The target is the bacterial large ribosomal subunit protein bL17.

Target sequence: MPTPRRAPRFGGSAAHQRLLLANMAASLFAAEGIVTTEAKAKALRPVAEKLITKAKKAHGSEDGSARRVHLMRQIQGYLGDSEMTAKLVKEVAPRYAQRNGGYIRILKLGTRQGDAAPMARIELV

Starting minibinder: QYALFVDLEEDDAELREFIRRLLRAAAESDEAYRELIREYNERYLRRFRERHPGEDDSWFDEFYR

The two are predicted to dock like this:
């Protein structure tokens, strides 16, 4: 079934989904933990882990190198904002230099009243 | 650290602007950062109560901090 009619639409469902996930990822990196529905947290986890992996590679690449420029452009292309990208590459990713995967934890929180939505906390480890 | 409450009911433009404010506040001080998280979560709870009047919201306090 489609999302509520108030959901943003700018050229199709792929663009909407990308914007939704990008905003959630930016929120996660900025706040280091967010509470949302379990369904959204599960969808966000692989996106956020892939972004952290790219950011780790960018962080480990030589300043000015073609590889670093390329990785930074990919991250900024996804997040749509240079401040959000900088937070991820300069502050978040270095924490995981010595870890391969497992950057994100999901904690189930039970159902939200009103619509009985299953809620979860998704956070950086 | 406080967890930020995010769901589909948020305006995308409003959320993106809040994220920018949060990043700038974090660069300024921990207190500015925490105050913004508190302010946003209190607004989220207020919107939830408006949409679900009389519903139990005790679950919110467990994740406010």
């Amino acid at each position: 079934m489609p999302t509520p009619r108030r959901a943003p639409r700018f050229g199709g469902s792929a663009a909407h989904q990308r914007l939704l996930l990008a905003n959630m990822a930016a929120s996660l990196f900025a706040a280091e933990g967010i509470v949302t529905t379990e369904a959204k947290a599960k969808a966000l986890r692989p996106v956020a882990e892939k972004l952290i992996t790219k950011a780790k590679k960018a962080h480990g690449s030589e300043d000015g190198s073609a590889r670093r420029v390329h990785l930074m452009r990919q991250i900024q292309g996804y997040l749509g904002d240079s401040e959000m990208t900088a937070k991820l590459v300069k502050e978040v990713a270095p924490r995981y230099a010595q870890r391969n995967g497992g950057y994100i934890r999901i904690l189930k929180l039970g159902t939200r009243q009103g619509d009985a939505a299953p809620m979860a906390r998704i956070e950086l480890v | 650290q406080y967890a930020l409450f995010v769901d589909l009911e948020e305006d995308d433009a409003e959320l993106r602007e809040f994220i920018r404010r949060l990043l700038r506040a974090a660069a300024e001080s921990d207190e500015a950062y925490r105050e913004l998280i508190r302010e946003y979560n209190e607004r989220y709870l207020r919107r939830f109560r408006e949409r679900h009047p009389g519903e139990d919201d005790s679950w919110f306090d467990e994740f406010y901090r």

Every structure and outcome here is a computational prediction, untested in the lab.

The first mutant was W59Q, in the binder's third helix, where the tryptophan rested against target R112. Once it was introduced, the binder was predicted to be neither tighter nor weaker, so W59 stayed. Glutamine kept that contact and hydrogen-bonded to the target backbone at T111 and Q113, perhaps offsetting the loss of the ring.

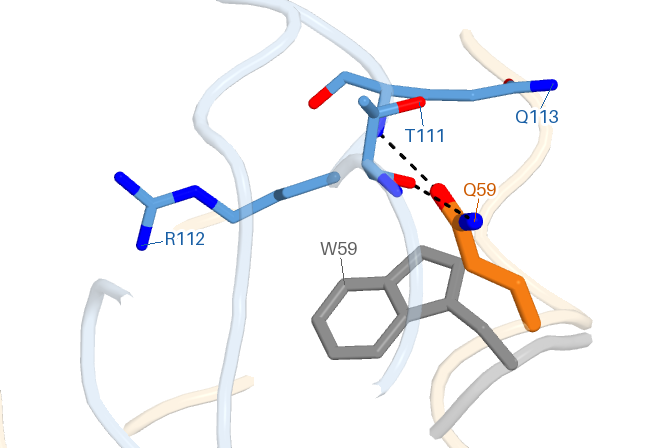
W59Q, with the old side chain gray, the new one orange and target T111, R112 and Q113 blue. Here and below, any dashes link polar atoms that lie close in one sampled model; a bond that most other predictions lack is treated as absent in the text.

A3P+F63W changed an N-terminal loop alanine touching target I34 and a third-helix phenylalanine touching target L109. With both introduced, predicted affinity rose, and this became the working design. Proline added target V35 and R121, while tryptophan spread across target L109 to R112 and M119, hydrogen-bonding to the L109 backbone. Either a stiffer loop or a broader ring could explain the gain.

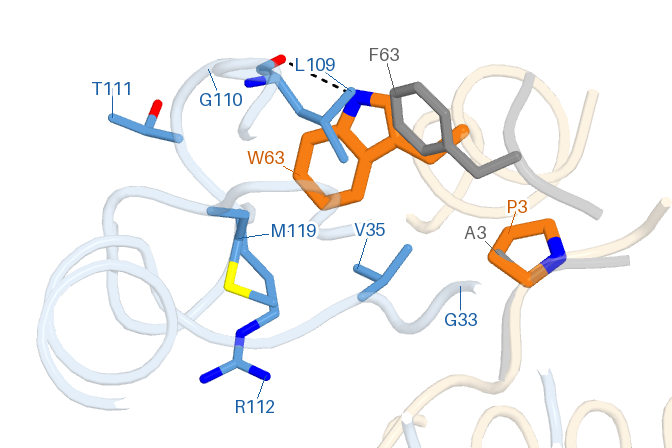
A3P+F63W with target G33, V35, L109 to R112 and M119.

E55Y replaced a loop glutamate lying against target G114. It probably impaired binding severely, according to the prediction, and was dropped. Tyrosine met target T111 and R112 instead, while binder Y44 and W63 lost their hydrogen bonds to the target, suggesting that the ring disturbed its neighbors.

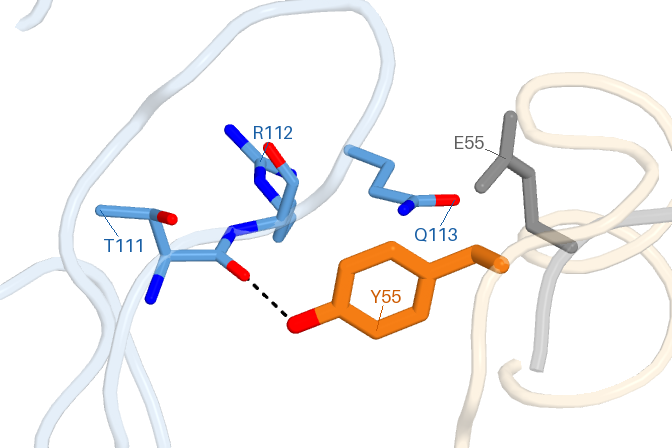
E55Y near target T111, R112 and Q113, with the old binder overlaid on the new pose.

F48H altered a second-helix ring that leaned on target R112. For predicted binding, the mutation was neutral, and F48 was retained. Histidine kept the contact and hydrogen-bonded to the backbone of target Q113, which may only have repaid the cost of taking a polar ring out of water.

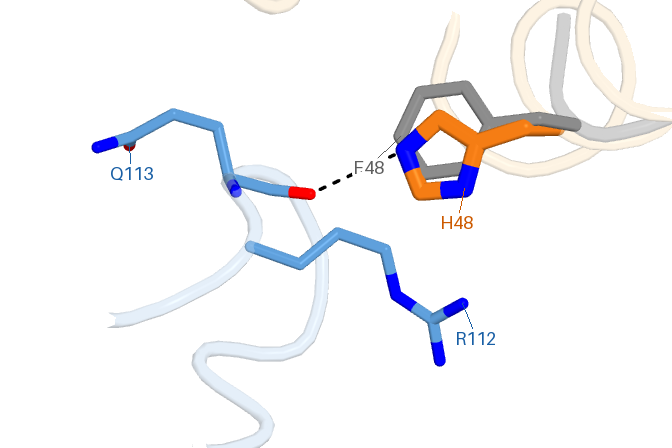
F48H beside target R112 and Q113.

L23H+W63I changed a first-helix leucine nestled among target A30, E83, M84 and K87, along with the tryptophan covering the target's L109 patch. Afterward, predicted affinity was far lower, and the pair was rejected. The binder could no longer be placed reliably. A polar group in a greasy contact, the missing indole ring or both may have been responsible.

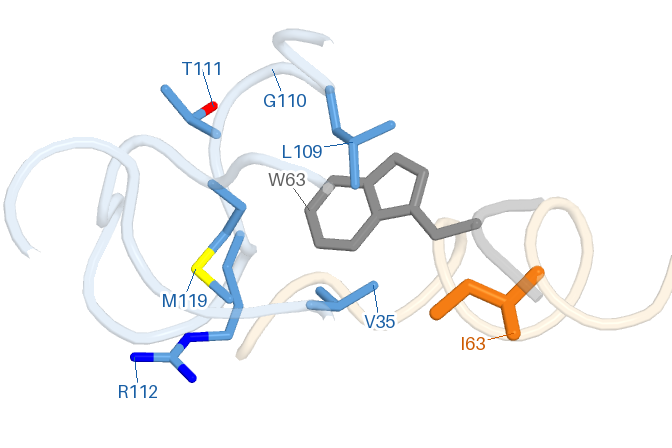
W63I overlaid on the earlier pose, with target V35, L109 to R112 and M119.

R24N removed a first-helix arginine that formed a salt bridge with target E83. Once it was introduced, the modelled binder became weaker, so R24 stayed. The shorter, uncharged asparagine hardly reached E83. Binder R20 picked up a bridge to that glutamate, apparently without making up the loss.

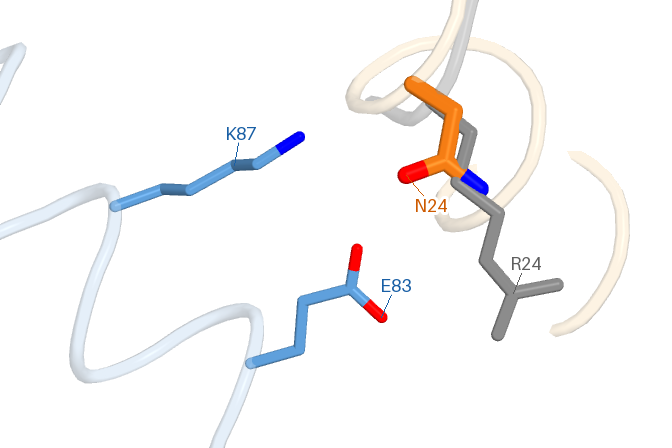
R24N with target E83 and K87.

Y33I+Y44Q replaced two second-helix tyrosines, the first hydrogen-bonded to the target backbone at A30 and A31, the second to target R112. With these introduced, computed affinity fell sharply, and both tyrosines were kept. Neither replacement held a lasting contact, probably for lack of reach, though their separate costs are unknown.

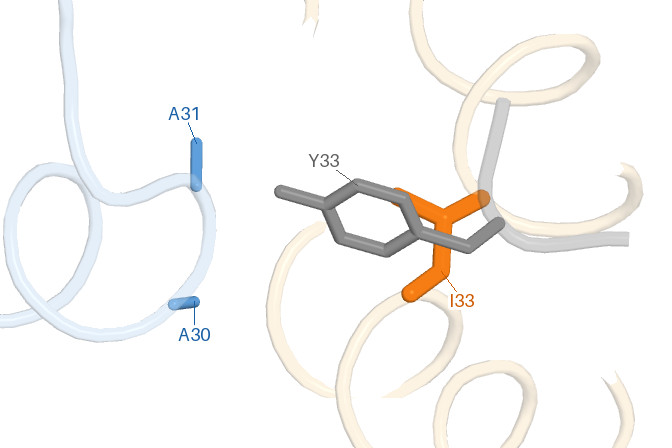
Y33I beside target A30 and A31.

V6L enlarged a loop residue that touched target I34 and paired backbone to backbone with target V35. The prediction was that it probably improved binding, and it joined the working design. Leucine preserved both interactions and extended to target M24 and S27, seemingly filling space that valine had left open.

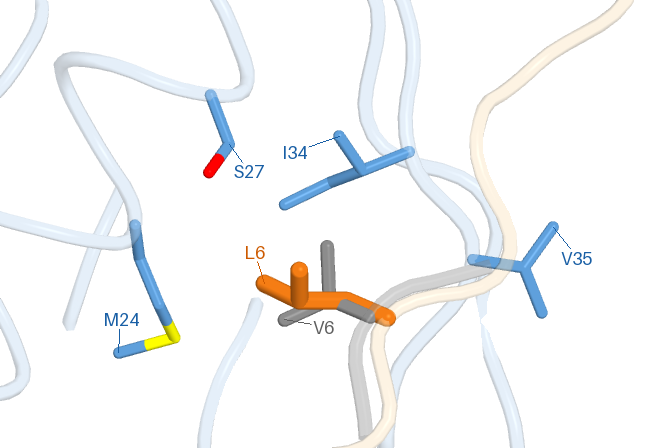
V6L among target M24, S27, I34 and V35.

E55Y was then tried on this new background, where the glutamate only grazed target Q113 and G114. For predicted binding, it was strongly detrimental and was discarded. Tyrosine found no stable partner, binder F48 lost target R112, and binder H52 lost target G114. As before, the damage may have come through neighboring residues.

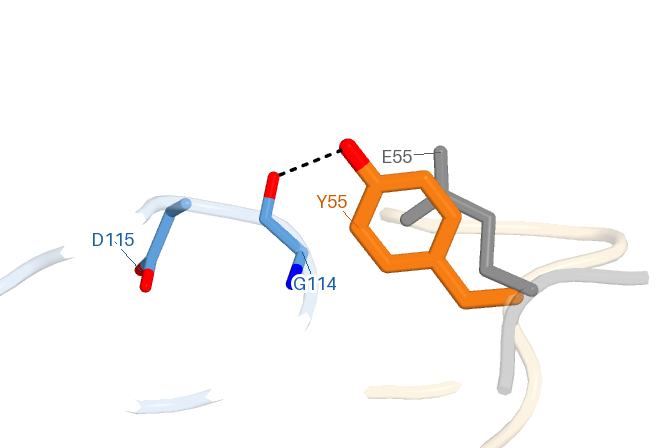
E55Y near target G114 and D115, with the old binder overlaid on the new pose.

F5L swapped the loop phenylalanine lying on target V35. After this mutation, expected affinity was lower, and F5 remained. Leucine still touched V35, but binder W63 lost its hydrogen bond to target L109. The larger phenyl ring may have helped hold the surrounding interface in position.

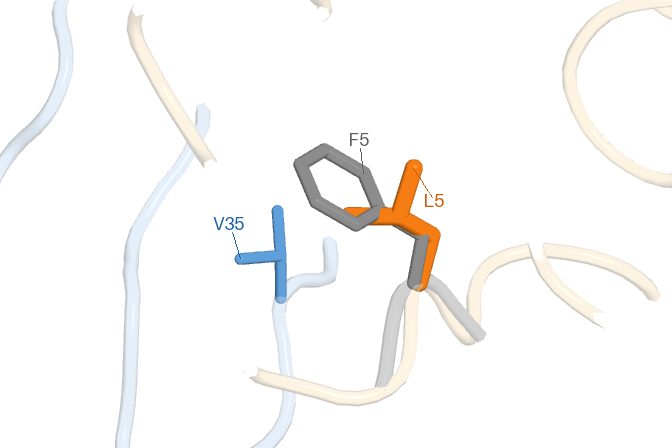
F5L next to target V35.

P3E put a glutamate in place of the loop proline contacting target I34, V35 and R121. Once it was introduced, the binder was predicted to be much weaker, so proline stayed. No dependable binding pose emerged. A flexible, charged residue plausibly suited this largely hydrophobic spot poorly, despite the nearby arginine.

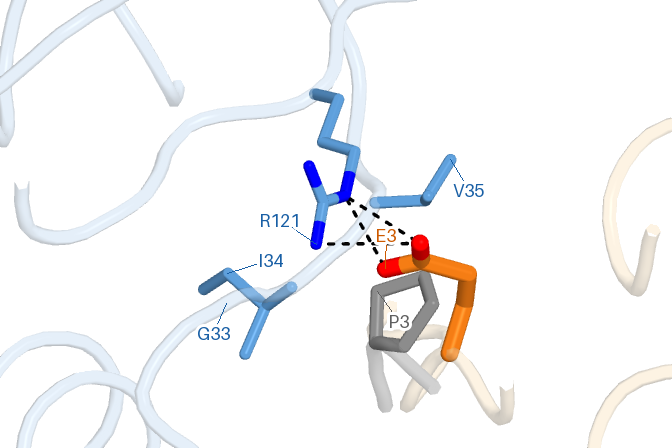
P3E with target G33, I34, V35 and R121.

E10D+R65P changed a loop glutamate with no persistent target contact and the binder's terminal arginine, which just brushed target R121. With the pair introduced, predicted affinity fell steeply, and neither was carried forward. Aspartate likewise had no steady partner and proline still brushed R121, so the contacts do not explain the drop.

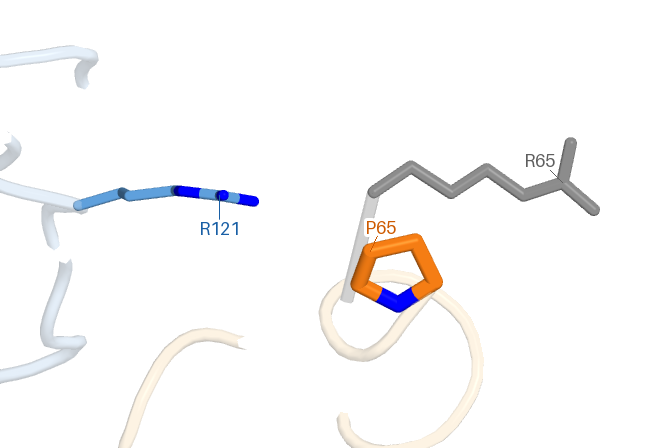
R65P near target R121.

H52Y replaced a loop histidine resting on target G114. It probably strengthened binding, going by the prediction, and entered the working design. Tyrosine covered both target G114 and D115, while binder D7 gained hydrogen bonds to target T36 and the T37 backbone. The longer ring may have seated the binder better against this target loop.

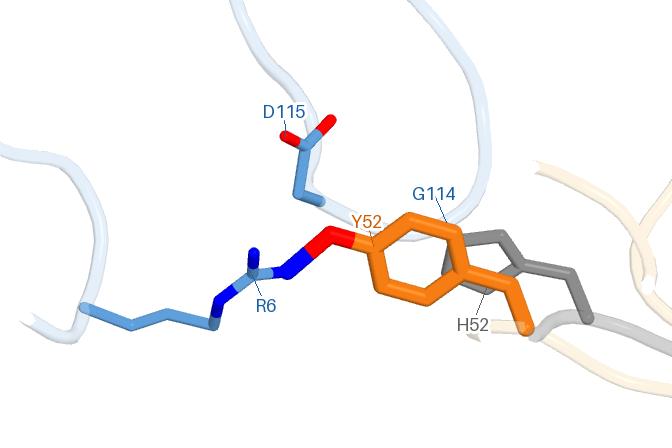
H52Y with target R6, G114 and D115.

F5H returned to the loop phenylalanine on target V35. For modelled binding, it was highly detrimental and was set aside. Histidine still met V35, but binder D7 lost its new hydrogen bonds. Together with F5L, this suggested that the position needed both size and hydrophobicity.

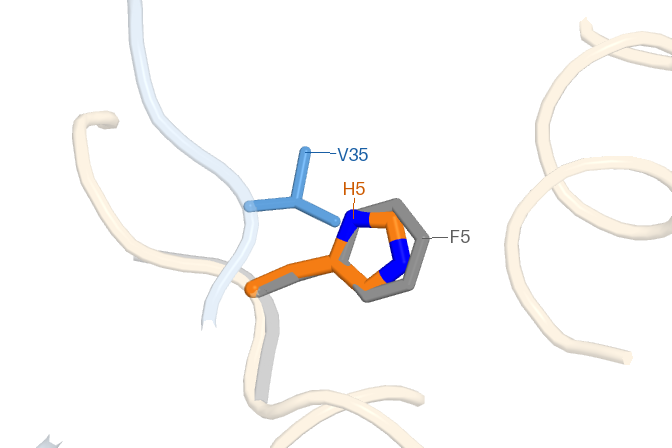
F5H next to target V35.

A27R+F48Y changed a first-helix alanine with no regular target contact and the phenylalanine then touching target R112 and Q113. After both mutations, predicted affinity was about the same, and the working design stood. Arginine formed a salt bridge with target E83, and tyrosine lay against target R112 and G114, hydrogen-bonding to the latter's backbone. Competition from water may have left these polar bonds worth little.

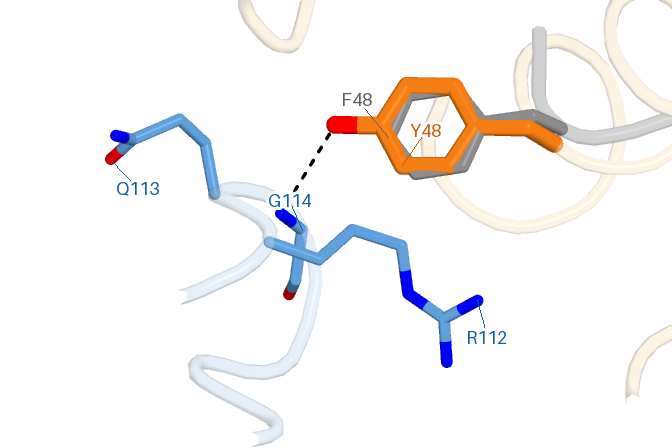
F48Y beside target R112, Q113 and G114.

L4V+L6K altered two loop leucines whose backbones bonded to the target's: L4 at G33 and V35, and L6 at V35. The first side chain touched target A31, the second target M24 and I34. Once both mutations were in, the predicted binder became far weaker, and the mutant was dropped. Its pose was uncertain. Burying a lysine charge is a plausible cause, but the shorter valine could also have contributed.

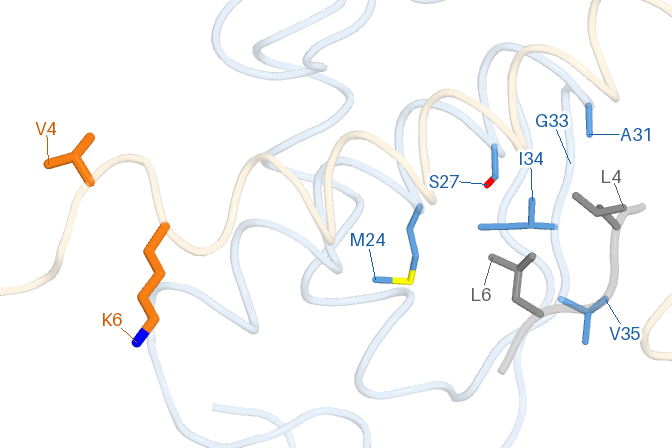
L4V+L6K overlaid on the earlier pose, with target M24, S27, A31 and G33 to V35.

F48Y was next made alone, again replacing the ring against target R112 and Q113. With it introduced, computed affinity held steady, and phenylalanine stayed. The hydrogen bond to target G114 reappeared. As with histidine, another aromatic ring seemed tolerated here, with no net reward for its polar group.

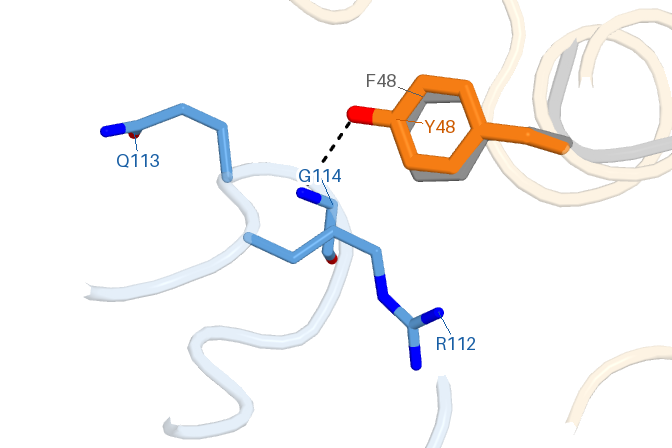
F48Y alone, with target R112, Q113 and G114.

F5L was revisited with binder Y52 in place and the phenylalanine still on target V35. By prediction, it probably impaired binding, and it was not kept. Leucine maintained its own contact, but binder L15 lost target N23 and binder I19 lost target A30, again hinting that F5 supported packing elsewhere.

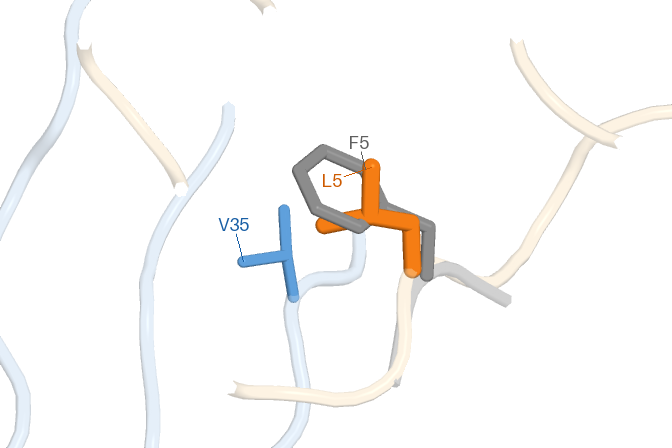
F5L against target V35.

I19V trimmed a first-helix isoleucine lodged among target S27, A30 and M84. After the change, predicted affinity was lower, so I19 was retained. Valine reached only S27, suggesting that isoleucine's extra carbon was needed to span this hydrophobic patch.

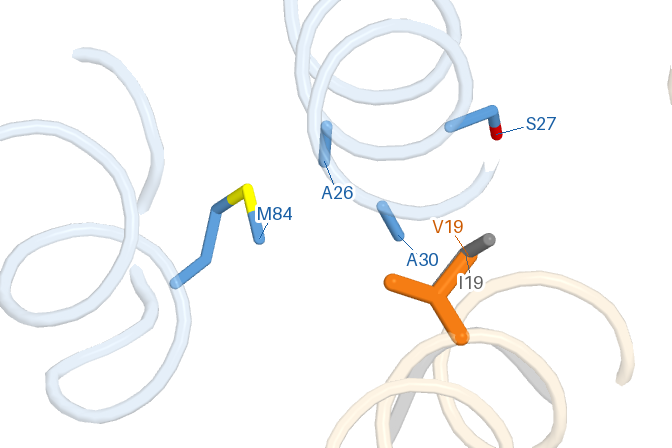
I19V among target A26, S27, A30 and M84.

The best design overall carried A3P+V6L+H52Y+F63W. It was predicted to bind far better than the starting minibinder, with a confidently modelled interface.

Final sequence: QYPLFLDLEEDDAELREFIRRLLRAAAESDEAYRELIREYNERYLRRFRERYPGEDDSWFDEWYR

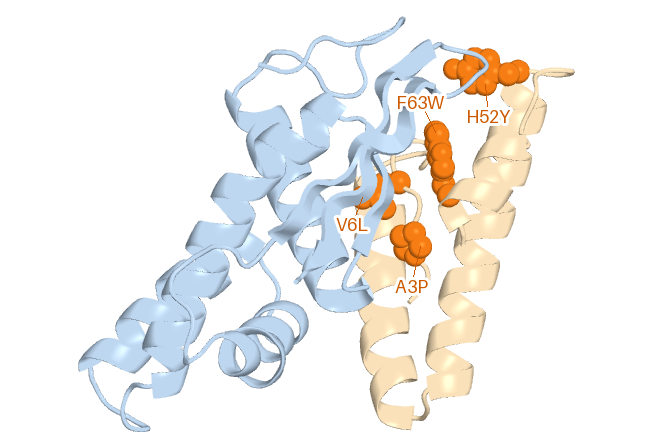
The final complex, with the target pale blue, the binder pale orange and side chains that differ from the start as orange spheres.

Against bL17, the predictions favored a binder whose N-terminal segment paired its backbone with target G33 and V35 and offered hydrophobic side chains: proline at position 3, leucines at 4 and 6, and phenylalanine at 5. In the first helix, they favored isoleucine at 19 against target A30 and M84, and a long, positive side chain at 24 to reach target E83. Binder L23, Y33 and Y44 also looked worth preserving, although, like L4, they were changed only in double mutants.

Along target L109 to D115, the predictions favored aromatic rings: tyrosine at binder position 52, any of the rings tried at 48, and probably tryptophan at 63, whose effect was never isolated. Position 59 accepted glutamine about as readily as tryptophan.

They argued against charged or polar replacements in the binder's hydrophobic N-terminal segment, smaller side chains at 5, 19 or 24, tyrosine at 55, and the E10D+R65P pair. Extra hydrogen bonds or salt bridges did not by themselves bring an improvement. Every predicted gain came with larger side chains covering more of the target's surface.